The target is a homing endonuclease identified in metagenomes, and the sequence used here may be a single domain of it. Its binding site lies mainly on two helical segments, with nonpolar patches alongside polar and acidic side chains. The binder is a nanobody (VHH) of 124 residues.

Target sequence: MERNLETKIVKAALKEAGINCRVGHGKGTSWGWLYVFIDRSTDHDTVLSIVQGVTGRHGNYDGRINIFKDLD

Starting binder: QVQLQESGGGLVQAGGSLRLSCAASGRTDDILLDGWFRQAPGKEREFVAAILWITGKTYDADSVKGRFAISRDNAKNTVYLQMNSLKPEDTAVYYCAALAVYTSSGKIKVSRYWGQGTQVTVSS

Co-folded model of the target and the binder:
Amino acid sequence: MERNLETKIVKAALKEAGINCRVGHGKGTSWGWLYVFIDRSTDHDTVLSIVQGVTGRHGNYDGRINIFKDLD
Amino acid sequence: QVQLQESGGGLVQAGGSLRLSCAASGRTDDILLDGWFRQAPGKEREFVAAILWITGKTYDADSVKGRFAISRDNAKNTVYLQMNSLKPEDTAVYYCAALAVYTSSGKIKVSRYWGQGTQVTVSS
């Protein structure tokens, strides 16, 4: 899946599930990584499961998914 | 669980059209989005199109934008892929997929389901 399209679909899926988020891809040596920023009140494992289901990424180092809890 | 069954594949000349169908059965109420993927021989599976269940918003891969359209019929629990202006490079097995999000015993669970695939062959 292309990077721009992946970002859009992941953001849309999370928003449709009621999750406030920001989604992007890494730069430089982290170019292949998907980054997801969520509210502190949002469950990390729920977000990870949705992202894995949408993208087919496995999470951790194999799937290259990073989830950060920002401000809520 | 969710079962998905594709239909509508076949042989078509370049420039022609086909409409693929994906009928869903089982616990279809929890589907968050549906999608179409394709895999040509010797290549990795490729995203084609997706539709969100609640909003109906669609997303298309650049390779098919303007030629393919995903849609759904909620009454029939069926998702369609209208394929127009077909090219030989569209030859592949087409798979439908569904992503379901539901609560079980107070926990959120996410499952992805796949159909068995339908062959599309575009001759020049």

Residues are numbered sequentially along each chain, without an antibody numbering scheme. All structures are predicted, and every binding outcome is computed from their interfaces rather than measured.

In the starting model, binder Phe47 (framework), Leu32 (CDR1), and Leu52 and Tyr59 (CDR2) cover the target's first helical segment from Leu5 to Glu16. The backbone of binder Ile54 and Thr55 hydrogen-bonds to that glutamate. CDR3 meets the other segment, from target Thr46 to Gly53, through binder Leu99, Ile108, Val110 and Arg112. Each variant is made from, and compared with, the current lead, which is the best design up to that point.

## Variant 1: L52I

The predicted effect of L52I is weaker binding. In the starting design, binder Leu52 rests against target Ala12 and Glu16, whereas the variant cannot be placed reliably on the target. Isoleucine is equally large and similarly hydrophobic but branches closer to the backbone, which suggests that shape matters here.

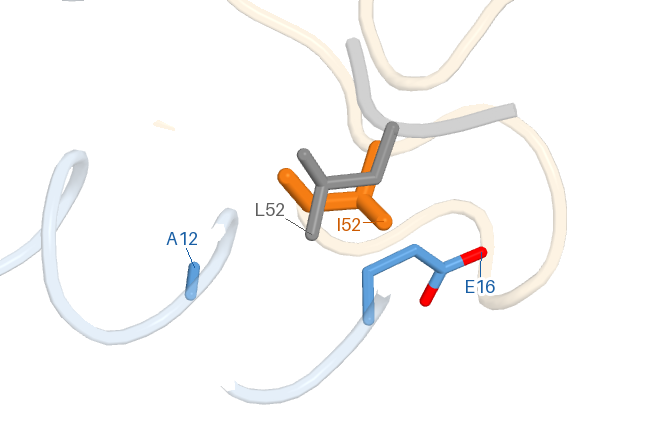
L52I beside target Ala12 and Glu16, with the old side chain in gray, the new one in orange and target residues in blue. Only one of the repeated predictions is pictured each time, with dashes for its possible hydrogen bonds; only those that persist from model to model count as bonds in the text.

## Variant 2: Y59D

With Y59D, the binder is predicted to hold the target more loosely. Binder Tyr59 spans target Leu5, Lys8, Ile9 and Ala12, and with aspartate no dependable binding mode emerges. A short, charged side chain probably cannot cover this mostly nonpolar patch, even with a lysine nearby.

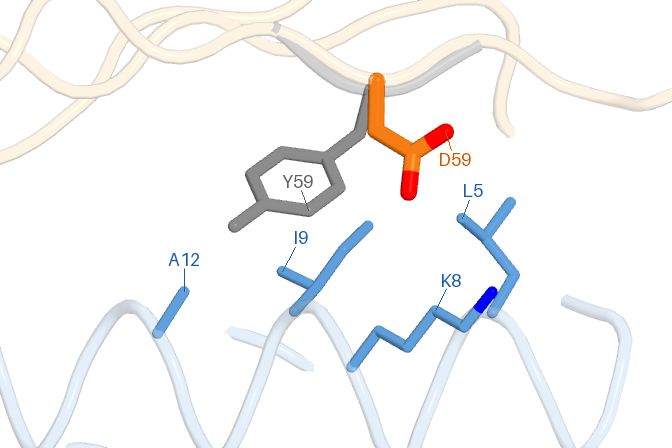
Y59D, superimposed on the earlier design's pose, with target Leu5, Lys8, Ile9 and Ala12.

## Variant 3: V110A

Predicted affinity for the target improves after V110A. Binder Val110 in CDR3 touches target Ser49 and Ile50. Alanine keeps both contacts and adds a hydrogen bond from its backbone to Ser49, plausibly because the smaller side chain lets the loop settle closer to the helix. This variant becomes the current lead.

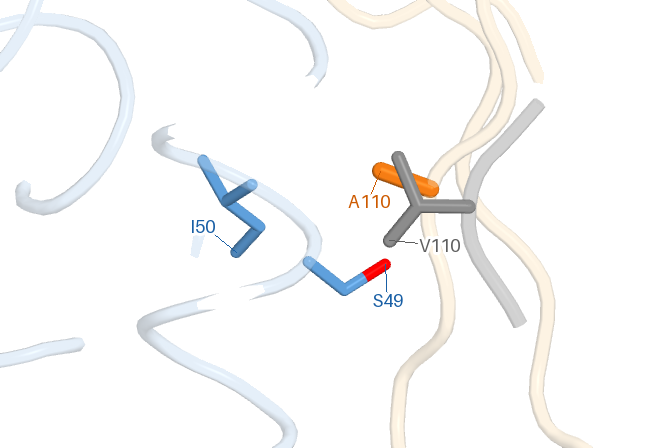
V110A beside target Ser49 and Ile50.

## Variant 4: L52E

Of the current lead and the L52E variant, the better predicted binder is the lead, by a wide margin. The contacts of binder Leu52 with target Ala12 and Glu16 give way to an uncertain placement. Glutamate would replace a nonpolar contact with a negative charge beside the acidic Glu16, a likely source of repulsion.

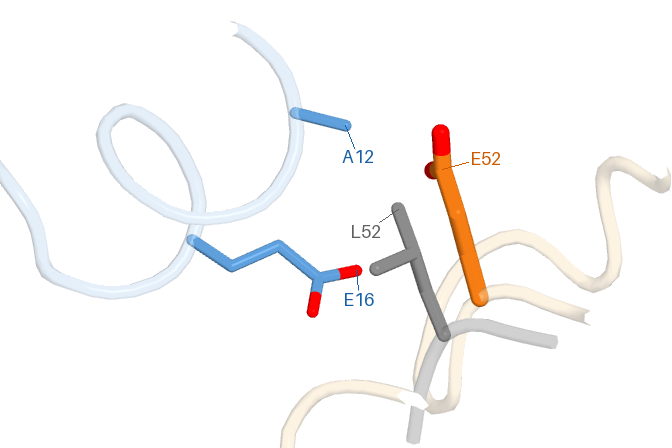
L52E beside target Ala12 and Glu16.

## Variant 5: L99R

The binder bearing L99R is expected to engage the target far less tightly than the current lead does. Binder Leu99 lies over target Gly53, where the absence of a side chain exposes the helix backbone. The arginine variant yields no trustworthy complex, perhaps because this close approach leaves little room for a long, charged group.

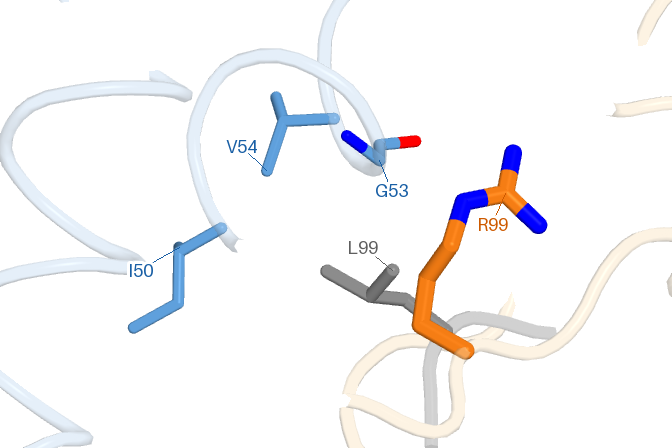
L99R, superimposed on the earlier design's pose, with target Ile50, Gly53 and Val54.

## Variant 6: Y59S

The computed effect of Y59S is much weaker binding. Without the ring of binder Tyr59 against target Leu5, Lys8, Ile9 and Ala12, the model finds no convincing arrangement. Serine keeps a hydroxyl and adds no charge, so the loss of nonpolar surface is the probable cause.

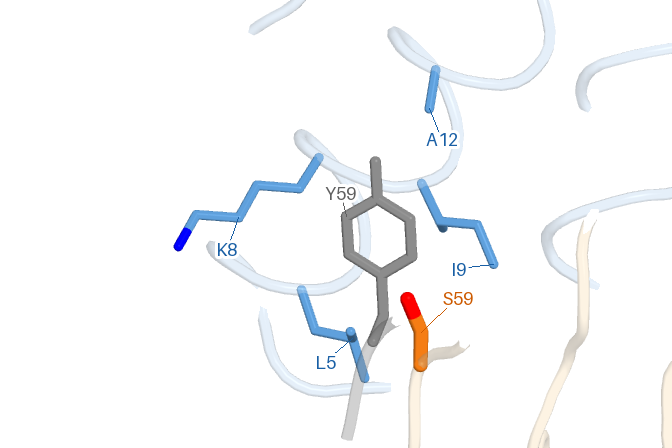
Y59S beside target Leu5, Lys8, Ile9 and Ala12.

## Variant 7: T55N

With T55N, the binder is predicted to hold the target far more loosely. In the current lead, binder Thr55 hydrogen-bonds to target Glu16 through both backbone and side chain, while the variant has no well-defined docking position. Asparagine can also donate hydrogen bonds, but its amide reaches farther than the threonine hydroxyl and may not fit this geometry.

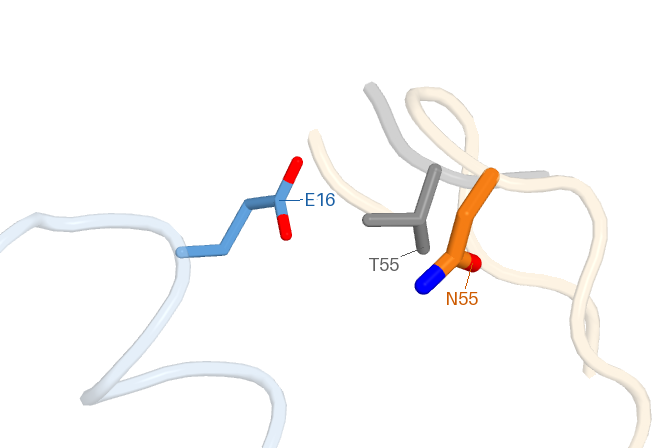
T55N beside target Glu16.

## Variant 8: Y59D

Computed affinity is sharply reduced after Y59D, now made in the lead that carries V110A. Binder Tyr59 again covers target Leu5, Lys8, Ile9 and Ala12, and aspartate again leaves the binding mode unresolved. The gain in CDR3 apparently does not relieve the need for this CDR2 contact.

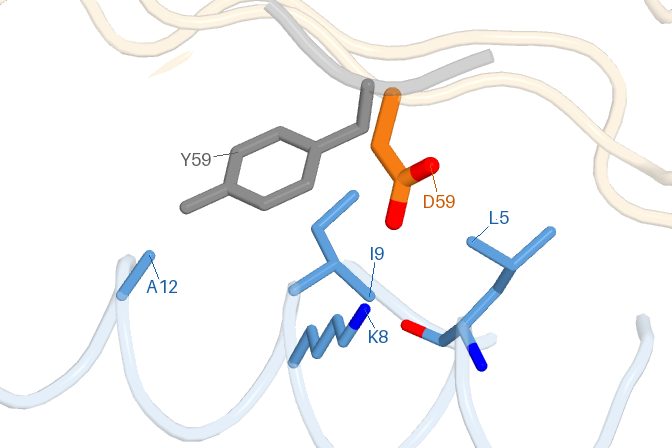
Y59D beside target Leu5, Lys8, Ile9 and Ala12.

## Variant 9: I54V and Y59L

Between the current lead and the variant with I54V and Y59L, the prediction favors the lead. Binder Val54 stays against target Glu16, as isoleucine does, and gains a backbone hydrogen bond to it. Binder Leu59 retains target Lys8 and Ile9 but loses Leu5 and Ala12. Elsewhere, binder Leu32 and Leu33 pick up target Ala17 and Ala13, respectively. Reduced coverage at position 59 is a plausible cause of the decline, although the two mutations are not tested separately.

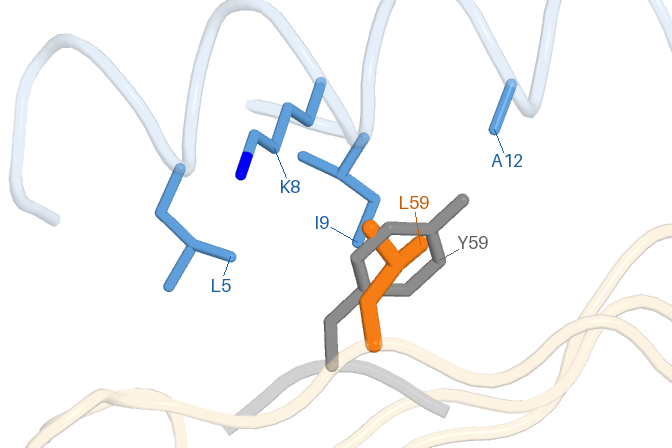
Y59L beside target Leu5, Lys8, Ile9 and Ala12.

## Variant 10: W53S and T55S

The binder bearing W53S and T55S is expected to engage the target more tightly than the current lead does. Binder residue 53 only grazes target Glu16, whether it is tryptophan or serine. Binder Ser55 retains a hydroxyl and preserves threonine's backbone and side-chain hydrogen bonds to that glutamate. These contacts do not explain the gain, and neither mutation can be credited alone. Both are carried forward.

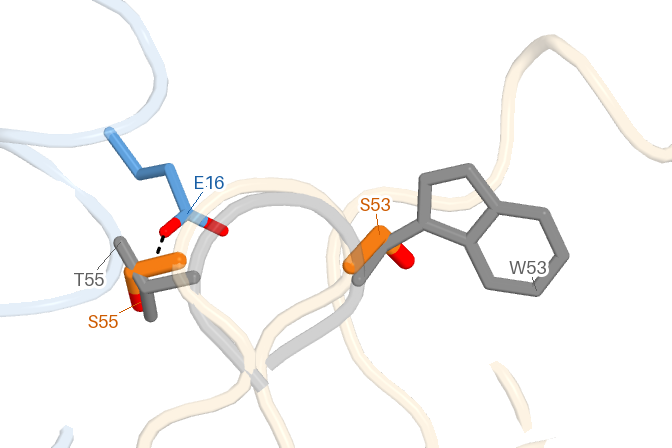
W53S and T55S beside target Glu16.

## Variant 11: V101L

The predicted effect of V101L is stronger binding. Binder Val101 in CDR3 hardly reaches target Ile50, whereas the longer leucine sits against it, probably burying more hydrophobic surface. Binder Leu32 also gains target Ala17, and packing against target Ser49 passes from binder Ala110 to Lys109. V101L joins the current lead.

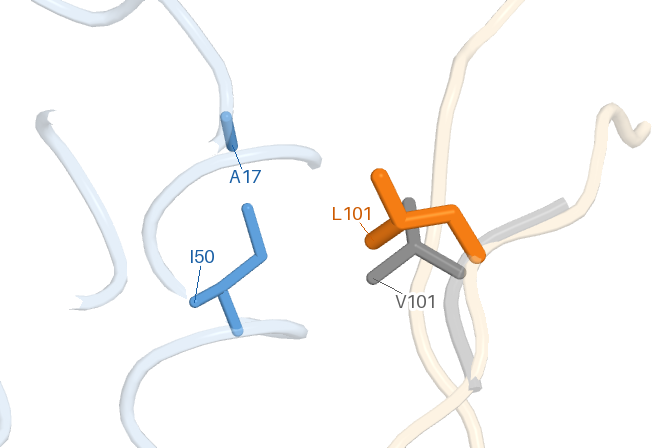
V101L with target Ala17 and Ile50.

## Variant 12: R112K

With R112K, the binder is predicted to hold the target about as well as the current lead. Binder Arg112 hydrogen-bonds to the backbone of target Gly53 and Val54. Lysine keeps only the bond to Gly53 but also leans against that residue, which may compensate. Packing against target Ser49 returns from binder Lys109 to Ala110. The lead retains arginine.

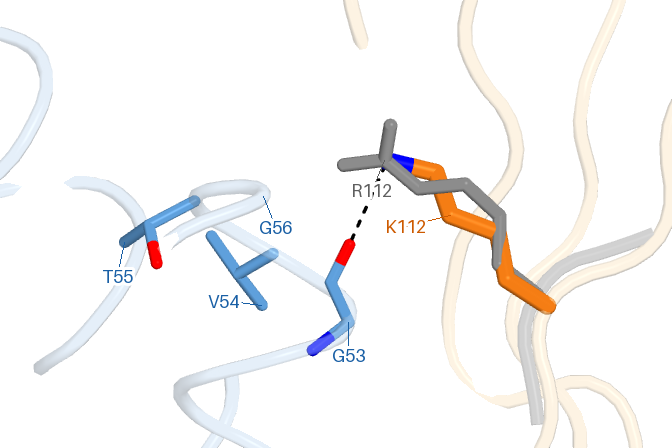
R112K beside target Gly53, Val54, Thr55 and Gly56.

## Variant 13: S104R and R112K

Modelled affinity is essentially unchanged after S104R and R112K together. Binder residue 104 makes no lasting contact with the target as either serine or arginine. Binder Lys112 again engages target Gly53 without the bond to Val54, and the same shift occurs at target Ser49. Position 104 appears to lie outside the interface, and neither mutation is kept.

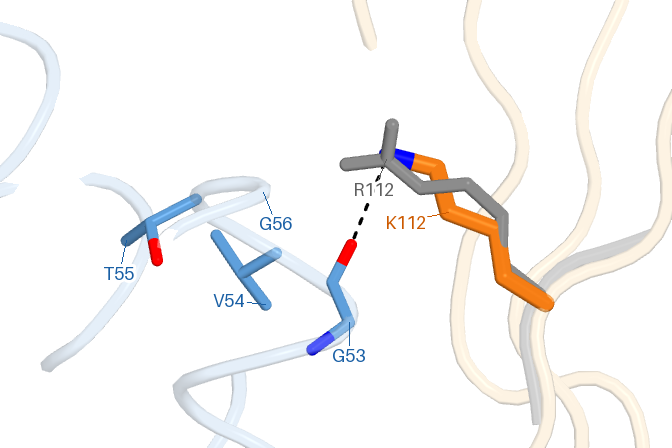
R112K with target Gly53, Val54, Thr55 and Gly56.

## Variant 14: I54K and K109L

Of the current lead and the variant with I54K and K109L, neither is clearly the better predicted binder. Binder Lys54 preserves isoleucine's contacts with target Glu16 and adds a hydrogen bond to that residue's backbone. Binder Leu109 touches target Asp45 as well as Ser49, which binder Ala110 also rests against again. However, binder Ser53 loses the backbone hydrogen bond that it makes to target Glu16 in the lead. Gains and losses may cancel, and the lead stands.

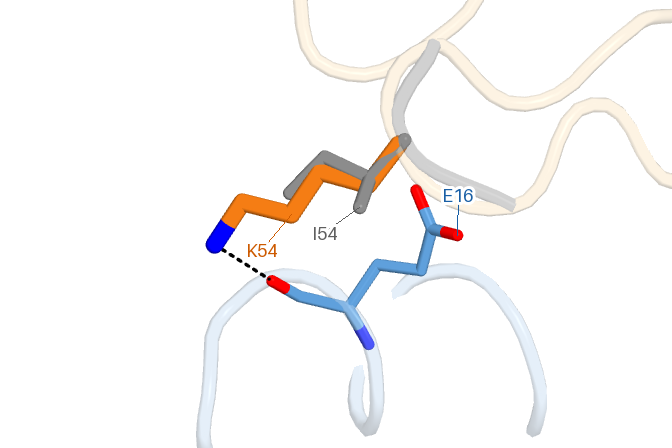
I54K beside target Glu16.

## Variant 15: A110Q

The binder bearing A110Q is expected to engage the target much less tightly than the current lead does. Glutamine retains alanine's backbone hydrogen bond to target Ser49 but lies against Ser49 and Gly53 instead of Ile50. Binder Lys107 loses its packing against target Asp43, binder Ile108 its backbone bond to target Thr46, and binder Leu32 its contact with target Ala17. The larger side chain appears to unsettle the neighbouring stretch of CDR3.

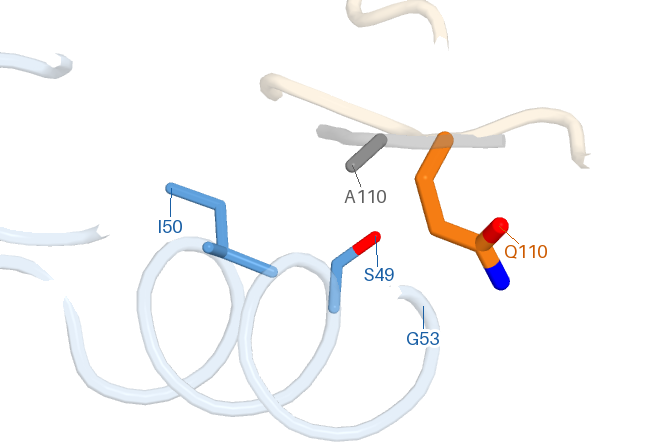
A110Q beside target Ser49, Ile50 and Gly53.

## Variant 16: L99Y

The expected effect of L99Y is far weaker binding. Where binder Leu99 simply touches target Gly53, tyrosine also hydrogen-bonds to its backbone and reaches Val54. Meanwhile, binder Arg112 loses its bond to the backbone of target Val54, and binder Lys109 leaves target Ser49. As with arginine, the larger side chain may crowd this spot, at a cost that its new contacts do not repay.

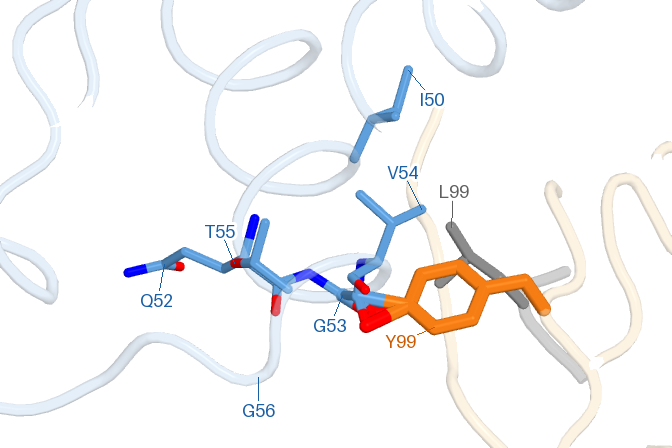
L99Y beside target Ile50 and the stretch from Gln52 to Gly56.

## Variant 17: L32W

With L32W, the binder is predicted to hold the target much more loosely. Binder Leu32 nestles against target Ala13, Glu16 and Ala17, while tryptophan merely brushes Glu16. New contacts form elsewhere, including binder Leu33 with target Val54, but the backbone hydrogen bonds from binder Ser53 to target Glu16 and from binder Ala110 to target Ser49 disappear. The indole is probably too bulky for this position and disturbs the fit on both helical segments.

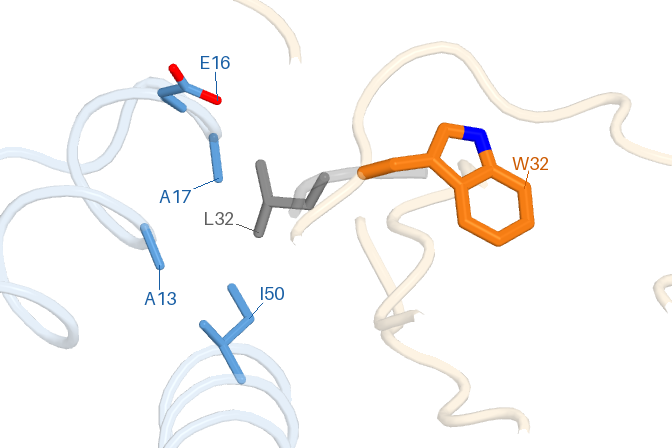
L32W with target Ala13, Glu16, Ala17 and Ile50.

## Variant 18: Y59F

Predicted affinity is about the same after Y59F. Like binder Tyr59, phenylalanine covers target Leu5, Ile9 and Ala12, and it also touches Lys8, while binder Ser53 loses its backbone bond to target Glu16. Together with the earlier substitutions here, this suggests that the ring matters and the hydroxyl is dispensable. The current lead keeps tyrosine.

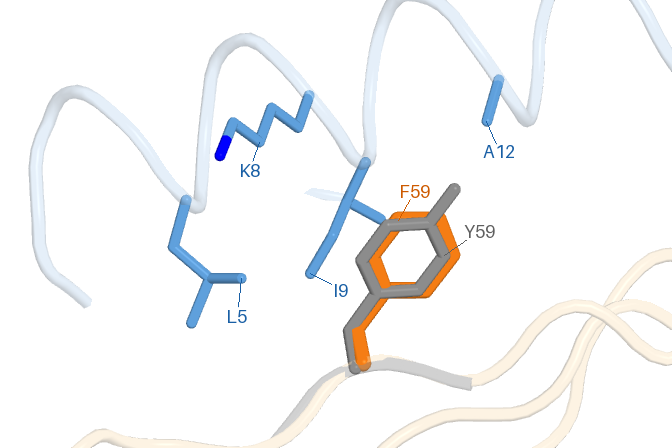
Y59F beside target Leu5, Lys8, Ile9 and Ala12.

## Variant 19: A110F

Between the current lead and the A110F variant, the prediction strongly favors the lead. Phenylalanine touches target Ser49 and Ile50 but lacks alanine's backbone hydrogen bond to Ser49. Binder Leu32 and Lys107 lose their packing against target Ala17 and Asp43, respectively, and binder Ser53 loses its bond to target Glu16. The ring probably holds CDR3 away from the helix, consistent with alanine also outperforming valine and glutamine here.

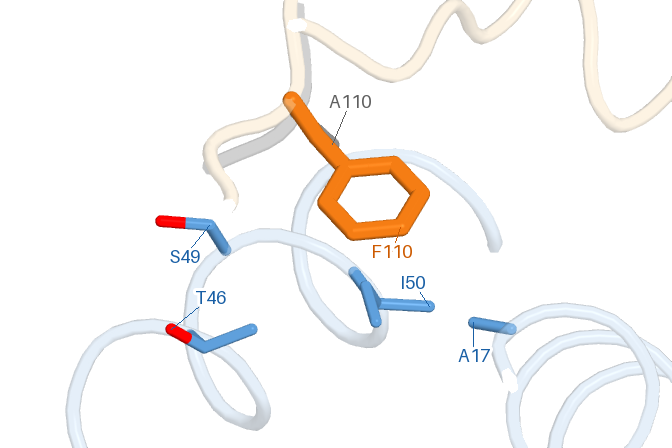
A110F with target Ala17, Thr46, Ser49 and Ile50.

## The final design and the target's preferences

The best design overall carries W53S, T55S, V101L and V110A. It is predicted to bind far better than the starting nanobody, and its interface is modelled with confidence.

Final binder: QVQLQESGGGLVQAGGSLRLSCAASGRTDDILLDGWFRQAPGKEREFVAAILSISGKTYDADSVKGRFAISRDNAKNTVYLQMNSLKPEDTAVYYCAALALYTSSGKIKASRYWGQGTQVTVSS

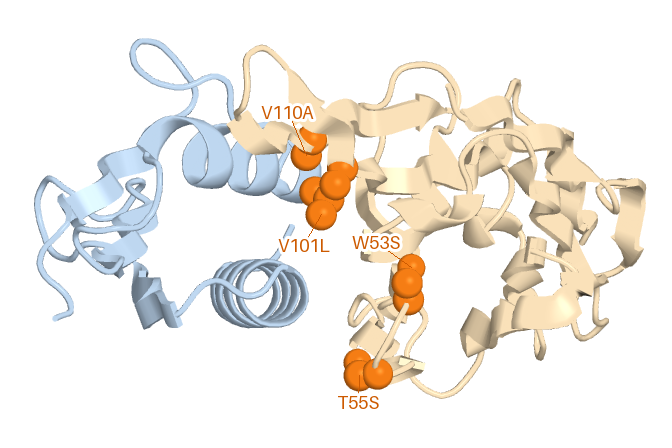
The whole final complex, with the target in pale blue, the binder in pale orange and the side chains that differ from the start as orange spheres.

On the target's first helical segment, the predictions favor closely fitted hydrophobic side chains: leucine at binder positions 32 and 52, and tyrosine or phenylalanine at 59. Binder Phe47, which is never varied, extends this surface over target Met1, Leu5 and Ile9. Target Glu16 serves as a polar anchor, accepting hydrogen bonds from the backbone of binder residues 53 to 55 and from a short hydroxyl side chain at 55. Serines at 53 and 55 are favored as a pair.

On the other segment, the predictions favor a small residue at binder position 110, leucine at 101 to reach target Ile50, and leucine at 99 over target Gly53. Either arginine or lysine at binder position 112 can bond to the target backbone. In the final model, binder Lys107 also forms salt bridges with target Asp43 and Asp45, and binder Ile108 holds target Thr46, although neither is tested by mutation.

Binder positions 54, 104 and 109 appear more tolerant, based only on paired mutations. The changes that the predictions disfavor are added bulk at binder positions 32, 99 and 110, isoleucine or glutamate at 52, asparagine at 55, and loss of the aromatic ring at 59.